Interviewer: The target is the mycofactocin system transcriptional regulator from Micrococcales, possibly one domain of it: MSAPYAIGTRRGRAPSTTRAELARIGLDLFIARGFDAVTVEDVAAAAGIGRRTFFRYFPSKNDLAWGDFGALLDEFRARLAAAPDDQPMIEAIRDAVHRFNDVPADERDRHRHRMQILLGTPGLVAHSTVRYAAWRAVIADFVARRRGVPAHEALPQAVAWACLGISLSAYEQWLMAPEADLLAVIDAAFRGLREVFSDVAWDGGPRR

The starting design is a 67-residue minibinder: SLTRRERILLFFLEGFKGLFSPNPDEVYEDFKKQLPEFFKDADPEERELIRKQFKAFKALYNFLRNR

Predicted starting complex, target first:
């Protein structure tokens, strides 16, 4: 287990109003003490804010563990929306998934601990389905636009689920092997799916 | 405890992950054996969720198998 470390800035003044700073403080406490042992009050106190102000930023401790997932999702959506029309669909998706999971070197240990908490805490695993659905929807919407089909159809959904399954399996493998390269694991799995992303024979028929 | 919707989505998540194992035919057949349990007490919205996700699951399985 990594040693605890100081937050590095003055408490209560400098980033007391940002969602990202509150999320970082909360995550550091979860890492140091364990998710279940940390209360909303503990996080609020460490951030120099009141309980009411905490809830203005995050509805729950569970939401805090995800950090600013909304901002990451917005960036993910924007990257796919900006993909050139002549870029192959599979290349655009692969690039966006890689960028979504490409954590700066100085943040990798914290991200590893975040994923240990998110994937290893039963209550958080159960509540992750909303965020996974939102993540899948970004991919499904992109596939739907490129193929001219509704996003709820089997093809957009199958591609989106495949990307999620690959990403989570890669994280599980990465958490078990400290020296593994997360992005290399993801890329290897994408090579196994090349035909699924680039050329699809639909056998289910039209939407009902 | 888990809601029924959460259990359904987690079941599909494990199934989709398993299709990338060395033995996707086994995963697909085992998945189909377990699927009726989720229909057992499902309301109409849950039944529709299961149908939509299984259609996607089957489509992915077929694509992988035709490799």
């Amino acid at each position: 287990m990594s040693a605890p470390y100081a937050i590095g800035t003055r408490r209560g003044r400098a980033p007391s109003t940002t969602r990202a700073e509150l999320a970082r403080i909360g995550l550091d406490l979860f890492i140091a003490r364990g998710f279940d042992a940390v209360t909303v009050e503990d996080v609020a106190a460490a951030a120099g804010i009141g309980r009411r102000t905490f809830f203005r930023y995050f509805p729950s401790k569970n939401d805090l563990a995800w950090g600013d997932f909304g901002a990451l999702l917005d960036e993910f959506r924007a990257r796919l929306a900006a993909a050139p029309d002549d870029q192959p669909m599979i290349e655009a998706i692969r690039d966006a998934v890689h960028r979504f999971n490409d954590v700066p070197a100085d943040e990798r240990d914290r991200h590893r601990h975040r994923m240990q908490i998110l994937l290893g805490t039963p209550g958080l695993v159960a509540h992750s389905t909303v965020r996974y659905a939102a993540w899948r929807a970004v991919i499904a919407d992109f596939v739907a636009r490129r193929r001219g089909v509704p996003a709820h159809e089997a093809l957009p959904q199958a591609v989106a689920w495949a990307c999620l399954g690959i990403s989570l399996s890669a994280y599980e493998q990465w958490l078990m092997a400290p020296e593994a390269d997360l992005l290399a694991v993801i890329d290897a799995a994408f090579r196994g799916l090349r035909e699924v992303f680039s050329d699809v024979a639909w056998d289910g028929g039209p939407r009902r | 405890s888990l809601t029924r919707r959460e259990r359904i989505l987690l079941f599909f998540l494990e199934g989709f992950k398993g299709l990338f194992s060395p033995n996707p035919d086994e995963v697909y057949e085992d998945f189909k054996k377990q699927l009726p349990e989720f229909f057992k007490d499902a309301d109409p919205e849950e039944r529709e969720l299961i149908r939509k996700q299984f259609k996607a699951f089957k489509a992915l399985y077929n694509f992988l198998r035709n490799r």

Where do they meet?

Designer: On a helical surface of the target. The binder's helix 1 runs past target residues T129, W161 and E172, while its helix 3 reaches A158, W161 and V196. Throughout, residues numbered above 100 are the target's and the rest are the binder's. Every structure and outcome here comes from prediction, with nothing measured in a lab.

Interviewer: We compare each trial with the reference, the best design so far. Does E6Q/F63L retain, exceed or fall short of the starting design's binding?

Designer: It is predicted to exceed it by far, and becomes the reference. In helix 1, E6 only grazes the target, whereas neutral Q6 hydrogen-bonds to the A126 backbone and packs against A126 and T129. In helix 3, L63 keeps V196 and trades V200 for F197 and W202. Either mutation could account for the gain.

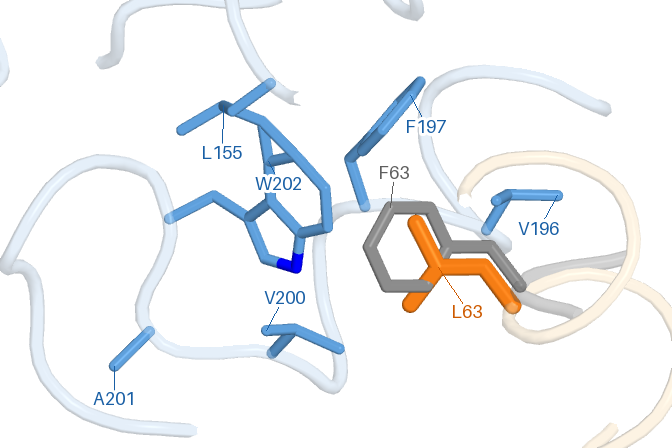
F63L beside target V196, F197, V200 and W202, with the old side chain gray, the new one orange and target residues blue. Each close-up shows one of several predicted models, with close polar atoms joined by dashes; the description keeps to bonds found in a majority of the models.

Interviewer: Would you expect L13W/L63V to bind less well than the reference?

Designer: Yes, far weaker binding is expected, and no reliable binding position emerges. L13, in helix 1, normally nestles among Y132, W161, L164 and L168. Tryptophan may be too large there, though the shorter V63 could also contribute.

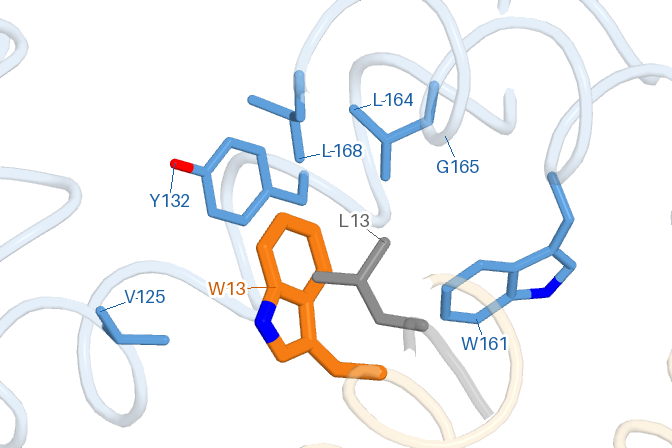
L13W with target Y132, W161, L164 and L168.

Interviewer: Does Q6M/K17N improve binding?

Designer: No, predicted binding declines sharply. M6 cannot make the glutamine's hydrogen bond and lies against H127 and V130 instead. Further along helix 1, N17 gives up the lysine's salt bridge to E172 and only brushes G165 and L168. New contacts elsewhere apparently don't offset these losses.

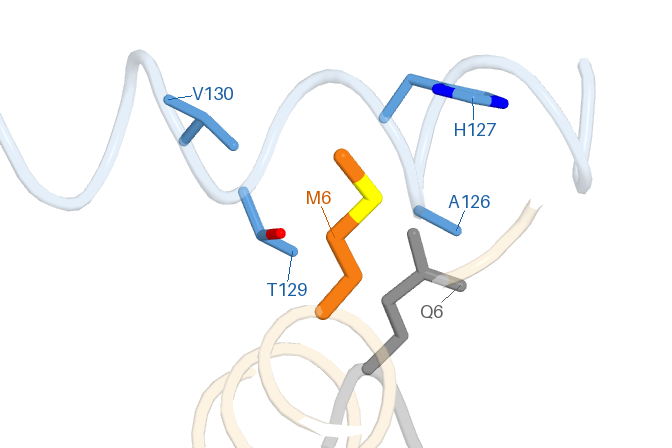
Q6M with target A126, H127, T129 and V130.

Interviewer: How does L10R/F12S compare with the reference?

Designer: It falls short in the prediction. Both sit in helix 1. L10 packs against V125 and T129, but R10 hardly reaches V125. S12 still touches W161, with much less nonpolar surface than phenylalanine offers. Q6 also loses its hydrogen bond. Reduced hydrophobic packing at either position is a plausible cause.

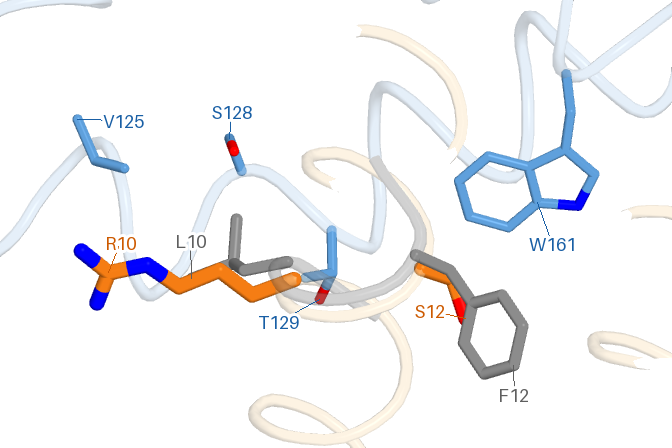
L10R/F12S with target V125, T129 and W161.

Interviewer: Would you anticipate weaker binding from L9R/L10F?

Designer: Yes, the modelled binding is much weaker. L9, in helix 1, bridges T129 and W161, while R9 keeps only T129. F10 holds V125 but loses T129. The hydrogen bonds from Q6 to A126 and Q53 to W161 also disappear, so the disturbance extends beyond the mutated pair.

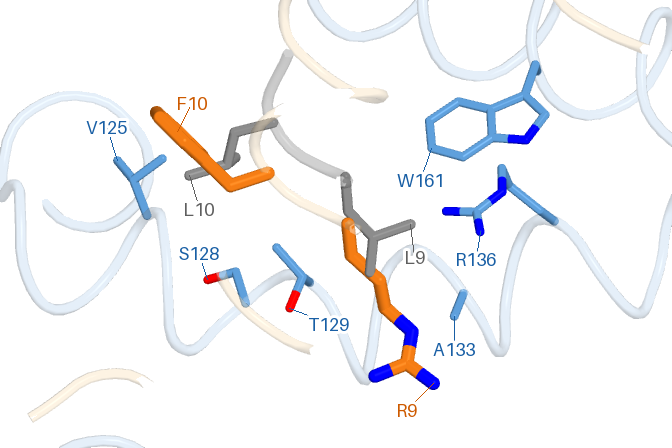
L9R/L10F with target V125, T129, R136 and W161.

Interviewer: Is binding any better with L9K alone?

Designer: No, it is predicted to be far worse. Like arginine, lysine keeps T129 and loses W161. Q6's hydrogen bond and R67's salt bridge to E195 go too. This single mutation suggests that position 9 needs a nonpolar side chain against the tryptophan ring.

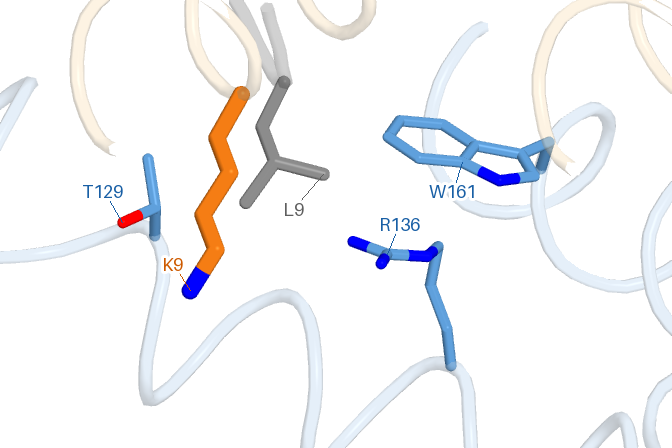
L9K with target T129, R136 and W161.

Interviewer: Does Q53E/L64F match the reference, beat it or fall short?

Designer: It falls far short, as computed. Both are in helix 3. E53 packs against W161 and hydrogen-bonds to it as glutamine does, and F64 touches V196 as leucine does. The contacts don't explain the drop, which could reflect the added charge, the added bulk or both.

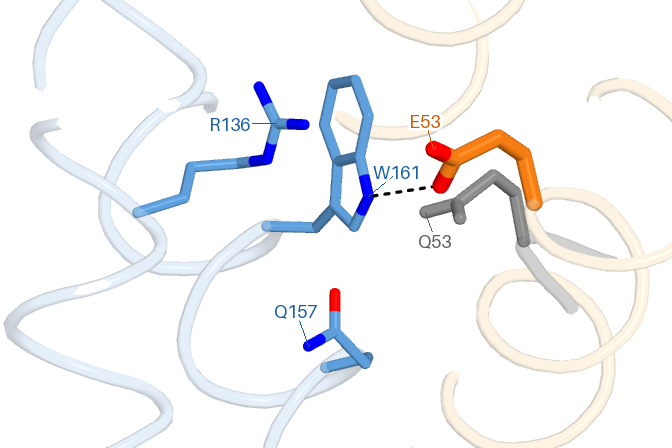
Q53E with target R136, Q157 and W161.

Interviewer: Should Q6N/L63V bind less well?

Designer: No, comparable binding is anticipated, and the reference stays. N6 hydrogen-bonds to T129 instead of the A126 backbone, and L2 loses touch with A126. V63 keeps V196 and W202, exchanging F197 for V200. Since valine is tolerated here, tryptophan becomes the likelier cause of the L13W/L63V result.

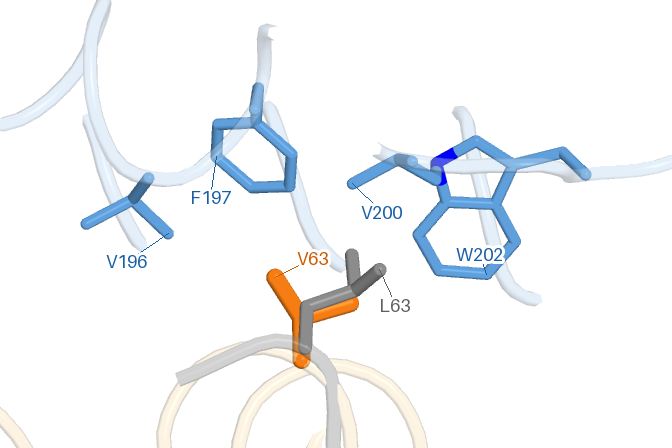
L63V with target V196, F197, V200 and W202.

Interviewer: Does R67K bring an improvement?

Designer: No, predicted binding is on a par, so we keep arginine. R67, at the binder's tail, forms a salt bridge with E195 and rests on V196. K67 does neither and only skims R207. Those terminal contacts therefore seem to contribute little.

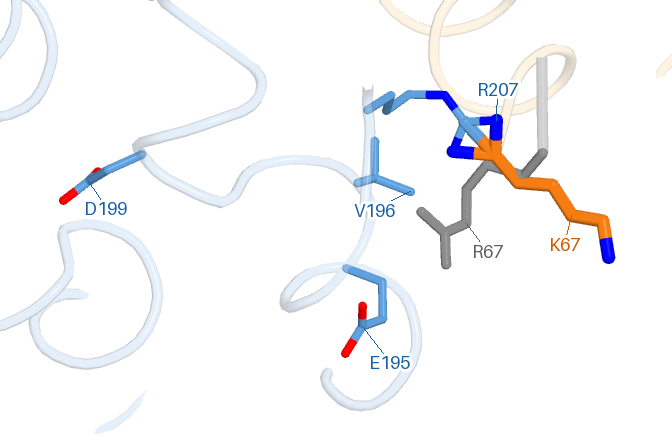
R67K with target E195, V196, D199 and R207.

Interviewer: Where does L60A stand against the reference?

Designer: Its predicted binding exceeds the reference's, so it takes over, carrying Q6 and L63 with it. L60, in helix 3, packs against A162, whereas A60 makes only glancing contact with A158 and V196. The R67 salt bridge is lost as well. The contacts offer no clear reason for the gain, but a smaller side chain may let the helix settle more comfortably.

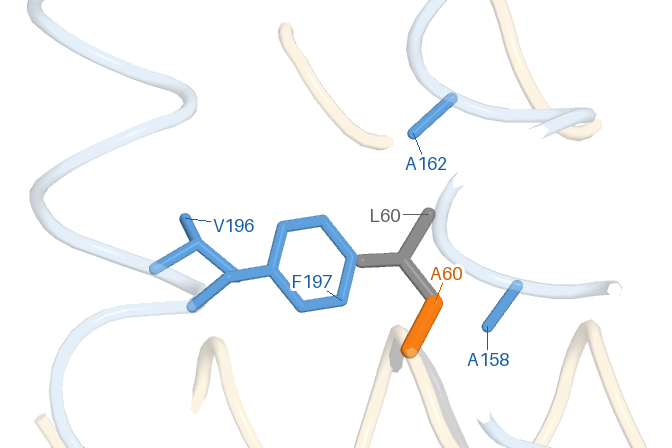
L60A with target A158, A162, V196 and F197.

Interviewer: Would you expect Q53D to weaken binding?

Designer: Yes, a large loss is expected. D53 retains the packing and hydrogen bond with W161, and binder E14 is no longer close to the like-charged E172, so the contacts don't account for it. Both variants with an acid at 53 fare badly, which suggests that negative charge is poorly accommodated beside W161.

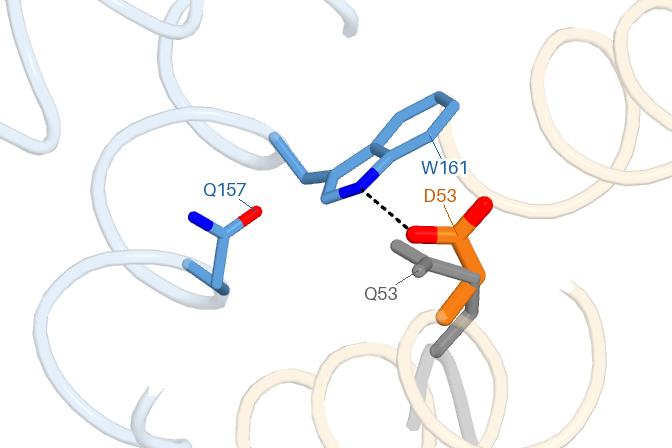
Q53D with target Q157 and W161.

Interviewer: Has binding improved with L13W/A56F?

Designer: No, it declines steeply in the prediction, which finds no dependable placement for the binder. In the reference, L13 occupies its hydrophobic pocket, and A56 in helix 3 lies against Q157 and A158. Both mutations add large rings, so either could obstruct the fit.

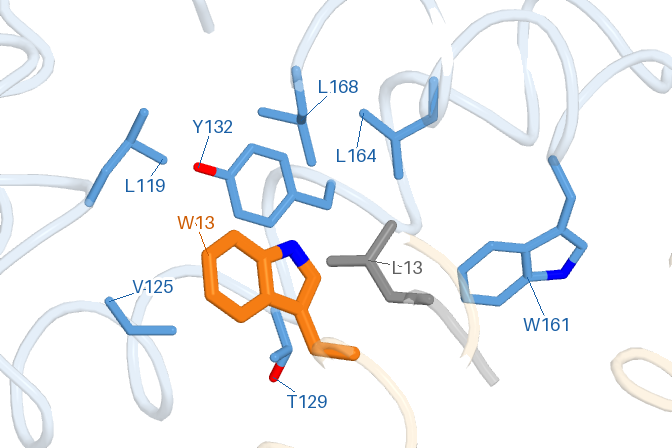
L13W with target V125, Y132, W161, L164 and L168.

Interviewer: Does F16I/K17M retain the reference's binding?

Designer: It is predicted to fall far short, with the binding position left uncertain. The pair removes the aromatic ring that F16, in helix 1, sets against W161, and the charge that K17 offers E172. Both replacements are hydrophobic, but that alone seems insufficient, and their effects can't be separated.

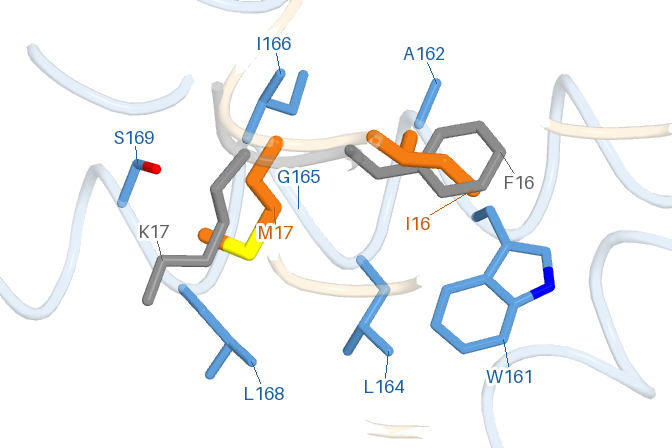
F16I/K17M, overlaid on the reference's pose, with target W161, G165, L168 and S169.

Interviewer: Would L9D be expected to bind less well?

Designer: Yes, much less well in the model. D9 keeps T129 and loses W161, while Q6 stops packing against T129. A new contact between K55 and A154 doesn't appear to compensate. Either sign of charge at position 9 now gives the same pattern, pointing to the loss of leucine's hydrophobic packing.

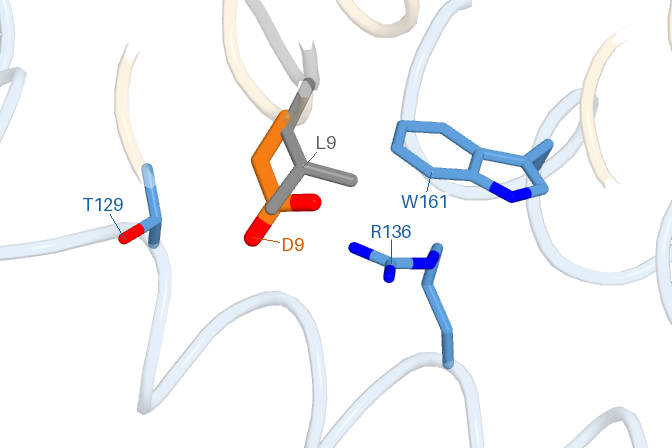
L9D with target T129, R136 and W161.

Interviewer: Does F57L bind better than the reference?

Designer: No, computed binding is far worse. Neither side chain at this helix 3 position makes lasting contact with the target. The variant even regains contacts from L63 to W202 and R67 to E195. The interface doesn't explain this; perhaps F57 supports the binder's own fold.

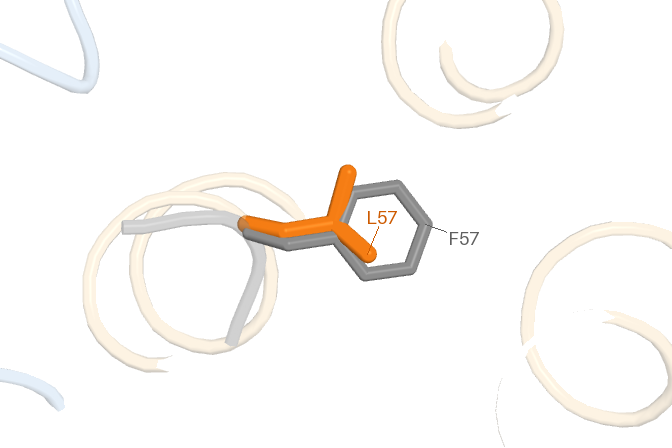
F57L, with no target residue near enough to be drawn.

Interviewer: Does K17L/A56V come out above, level with or below the reference?

Designer: Far below in predicted binding, and without a trustworthy bound arrangement. Leucine cannot replace K17's salt bridge to E172, and branched valine may crowd Q157 and A158 where alanine fits. Either could be responsible, because neither position is changed alone.

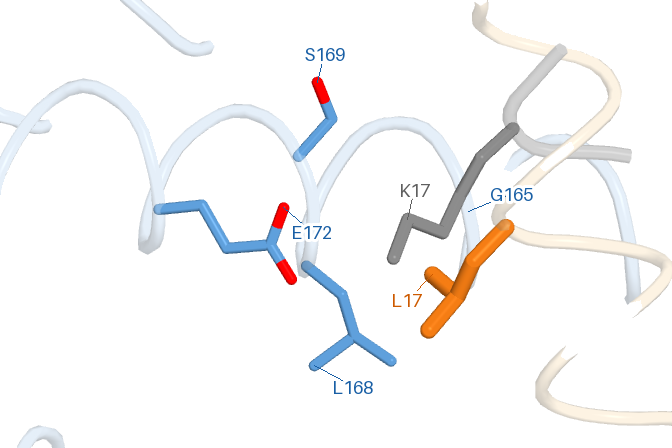
K17L with target G165, L168, S169 and E172.

Interviewer: Would you anticipate a loss from F20L?

Designer: Yes, a large predicted loss. F20, in helix 1, spans A162, I166, L193 and V196, while L20 reaches only G165 and I166. The binder shifts, and A56 loses contact with A158. The larger ring probably anchors the binder by filling a hollow that leucine cannot.

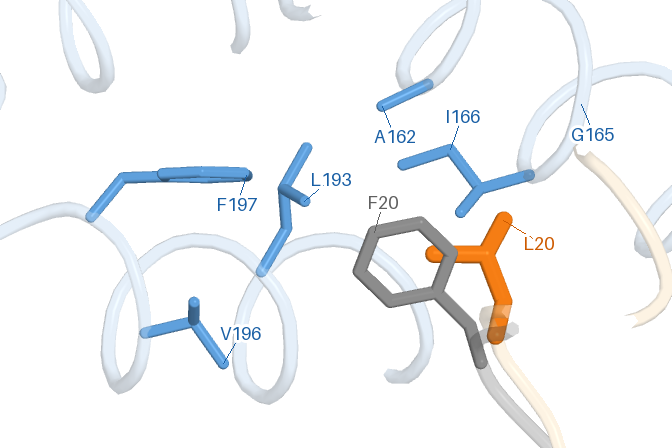
F20L with target A162, G165, I166, L193 and V196.

Interviewer: Does L13W on its own improve binding?

Designer: No, predicted binding declines drastically, again with no convincing placement. This mutation is thus enough to cause the disruption seen in both pairs containing it. The pocket formed by Y132, W161, L164 and L168 seems to fit leucine but lack room for tryptophan. It also means the L13W/A56F result says little about A56F.

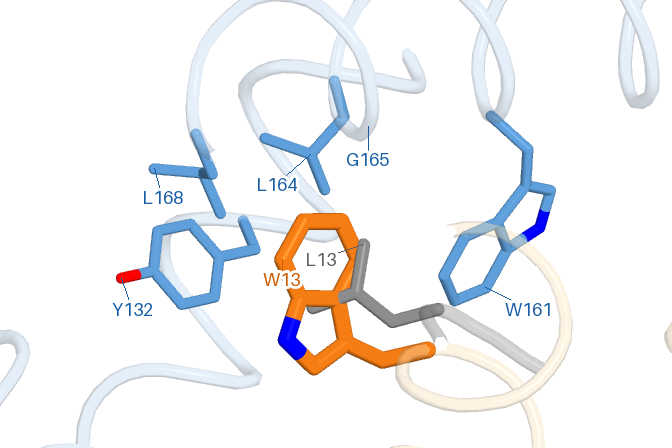
L13W with target Y132, W161, L164, G165 and L168.

Interviewer: Which design is best overall?

Designer: The one carrying E6Q/L60A/F63L. It has a confidently modelled interface and is predicted to bind far better than the starting design: SLTRRQRILLFFLEGFKGLFSPNPDEVYEDFKKQLPEFFKDADPEERELIRKQFKAFKAAYNLLRNR

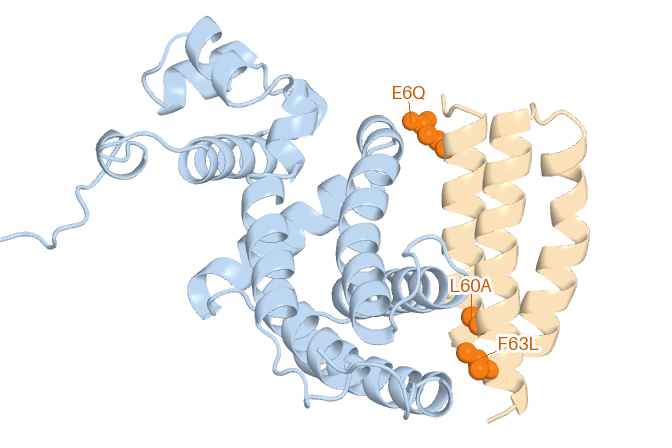
The final complex, with the target pale blue, the binder pale orange and the side chains changed by E6Q/L60A/F63L as orange spheres.

Interviewer: What does this target want from a binder?

Designer: The predictions favor a closely fitted hydrophobic face around target W161. The clearest preferences are leucine at binder position 9 against T129 and W161, leucine at 13 in the adjoining pocket, and phenylalanine at 20 reaching toward L193 and V196. Neutral glutamine suits 53, alanine is favored over leucine at 60, and F57 is worth keeping despite making no steady target contact.

Paired mutations give less certain support to L10, F12, F16, A56, L64 and the K17 salt bridge with E172. They also favor an amide that can donate a hydrogen bond at 6, together with leucine or valine at 63. Position 67 accepts arginine or lysine. The changes to avoid, according to the predictions, are charge at 9, tryptophan at 13, an acid at 53, and shrinking the phenylalanine at 20 or 57 to leucine.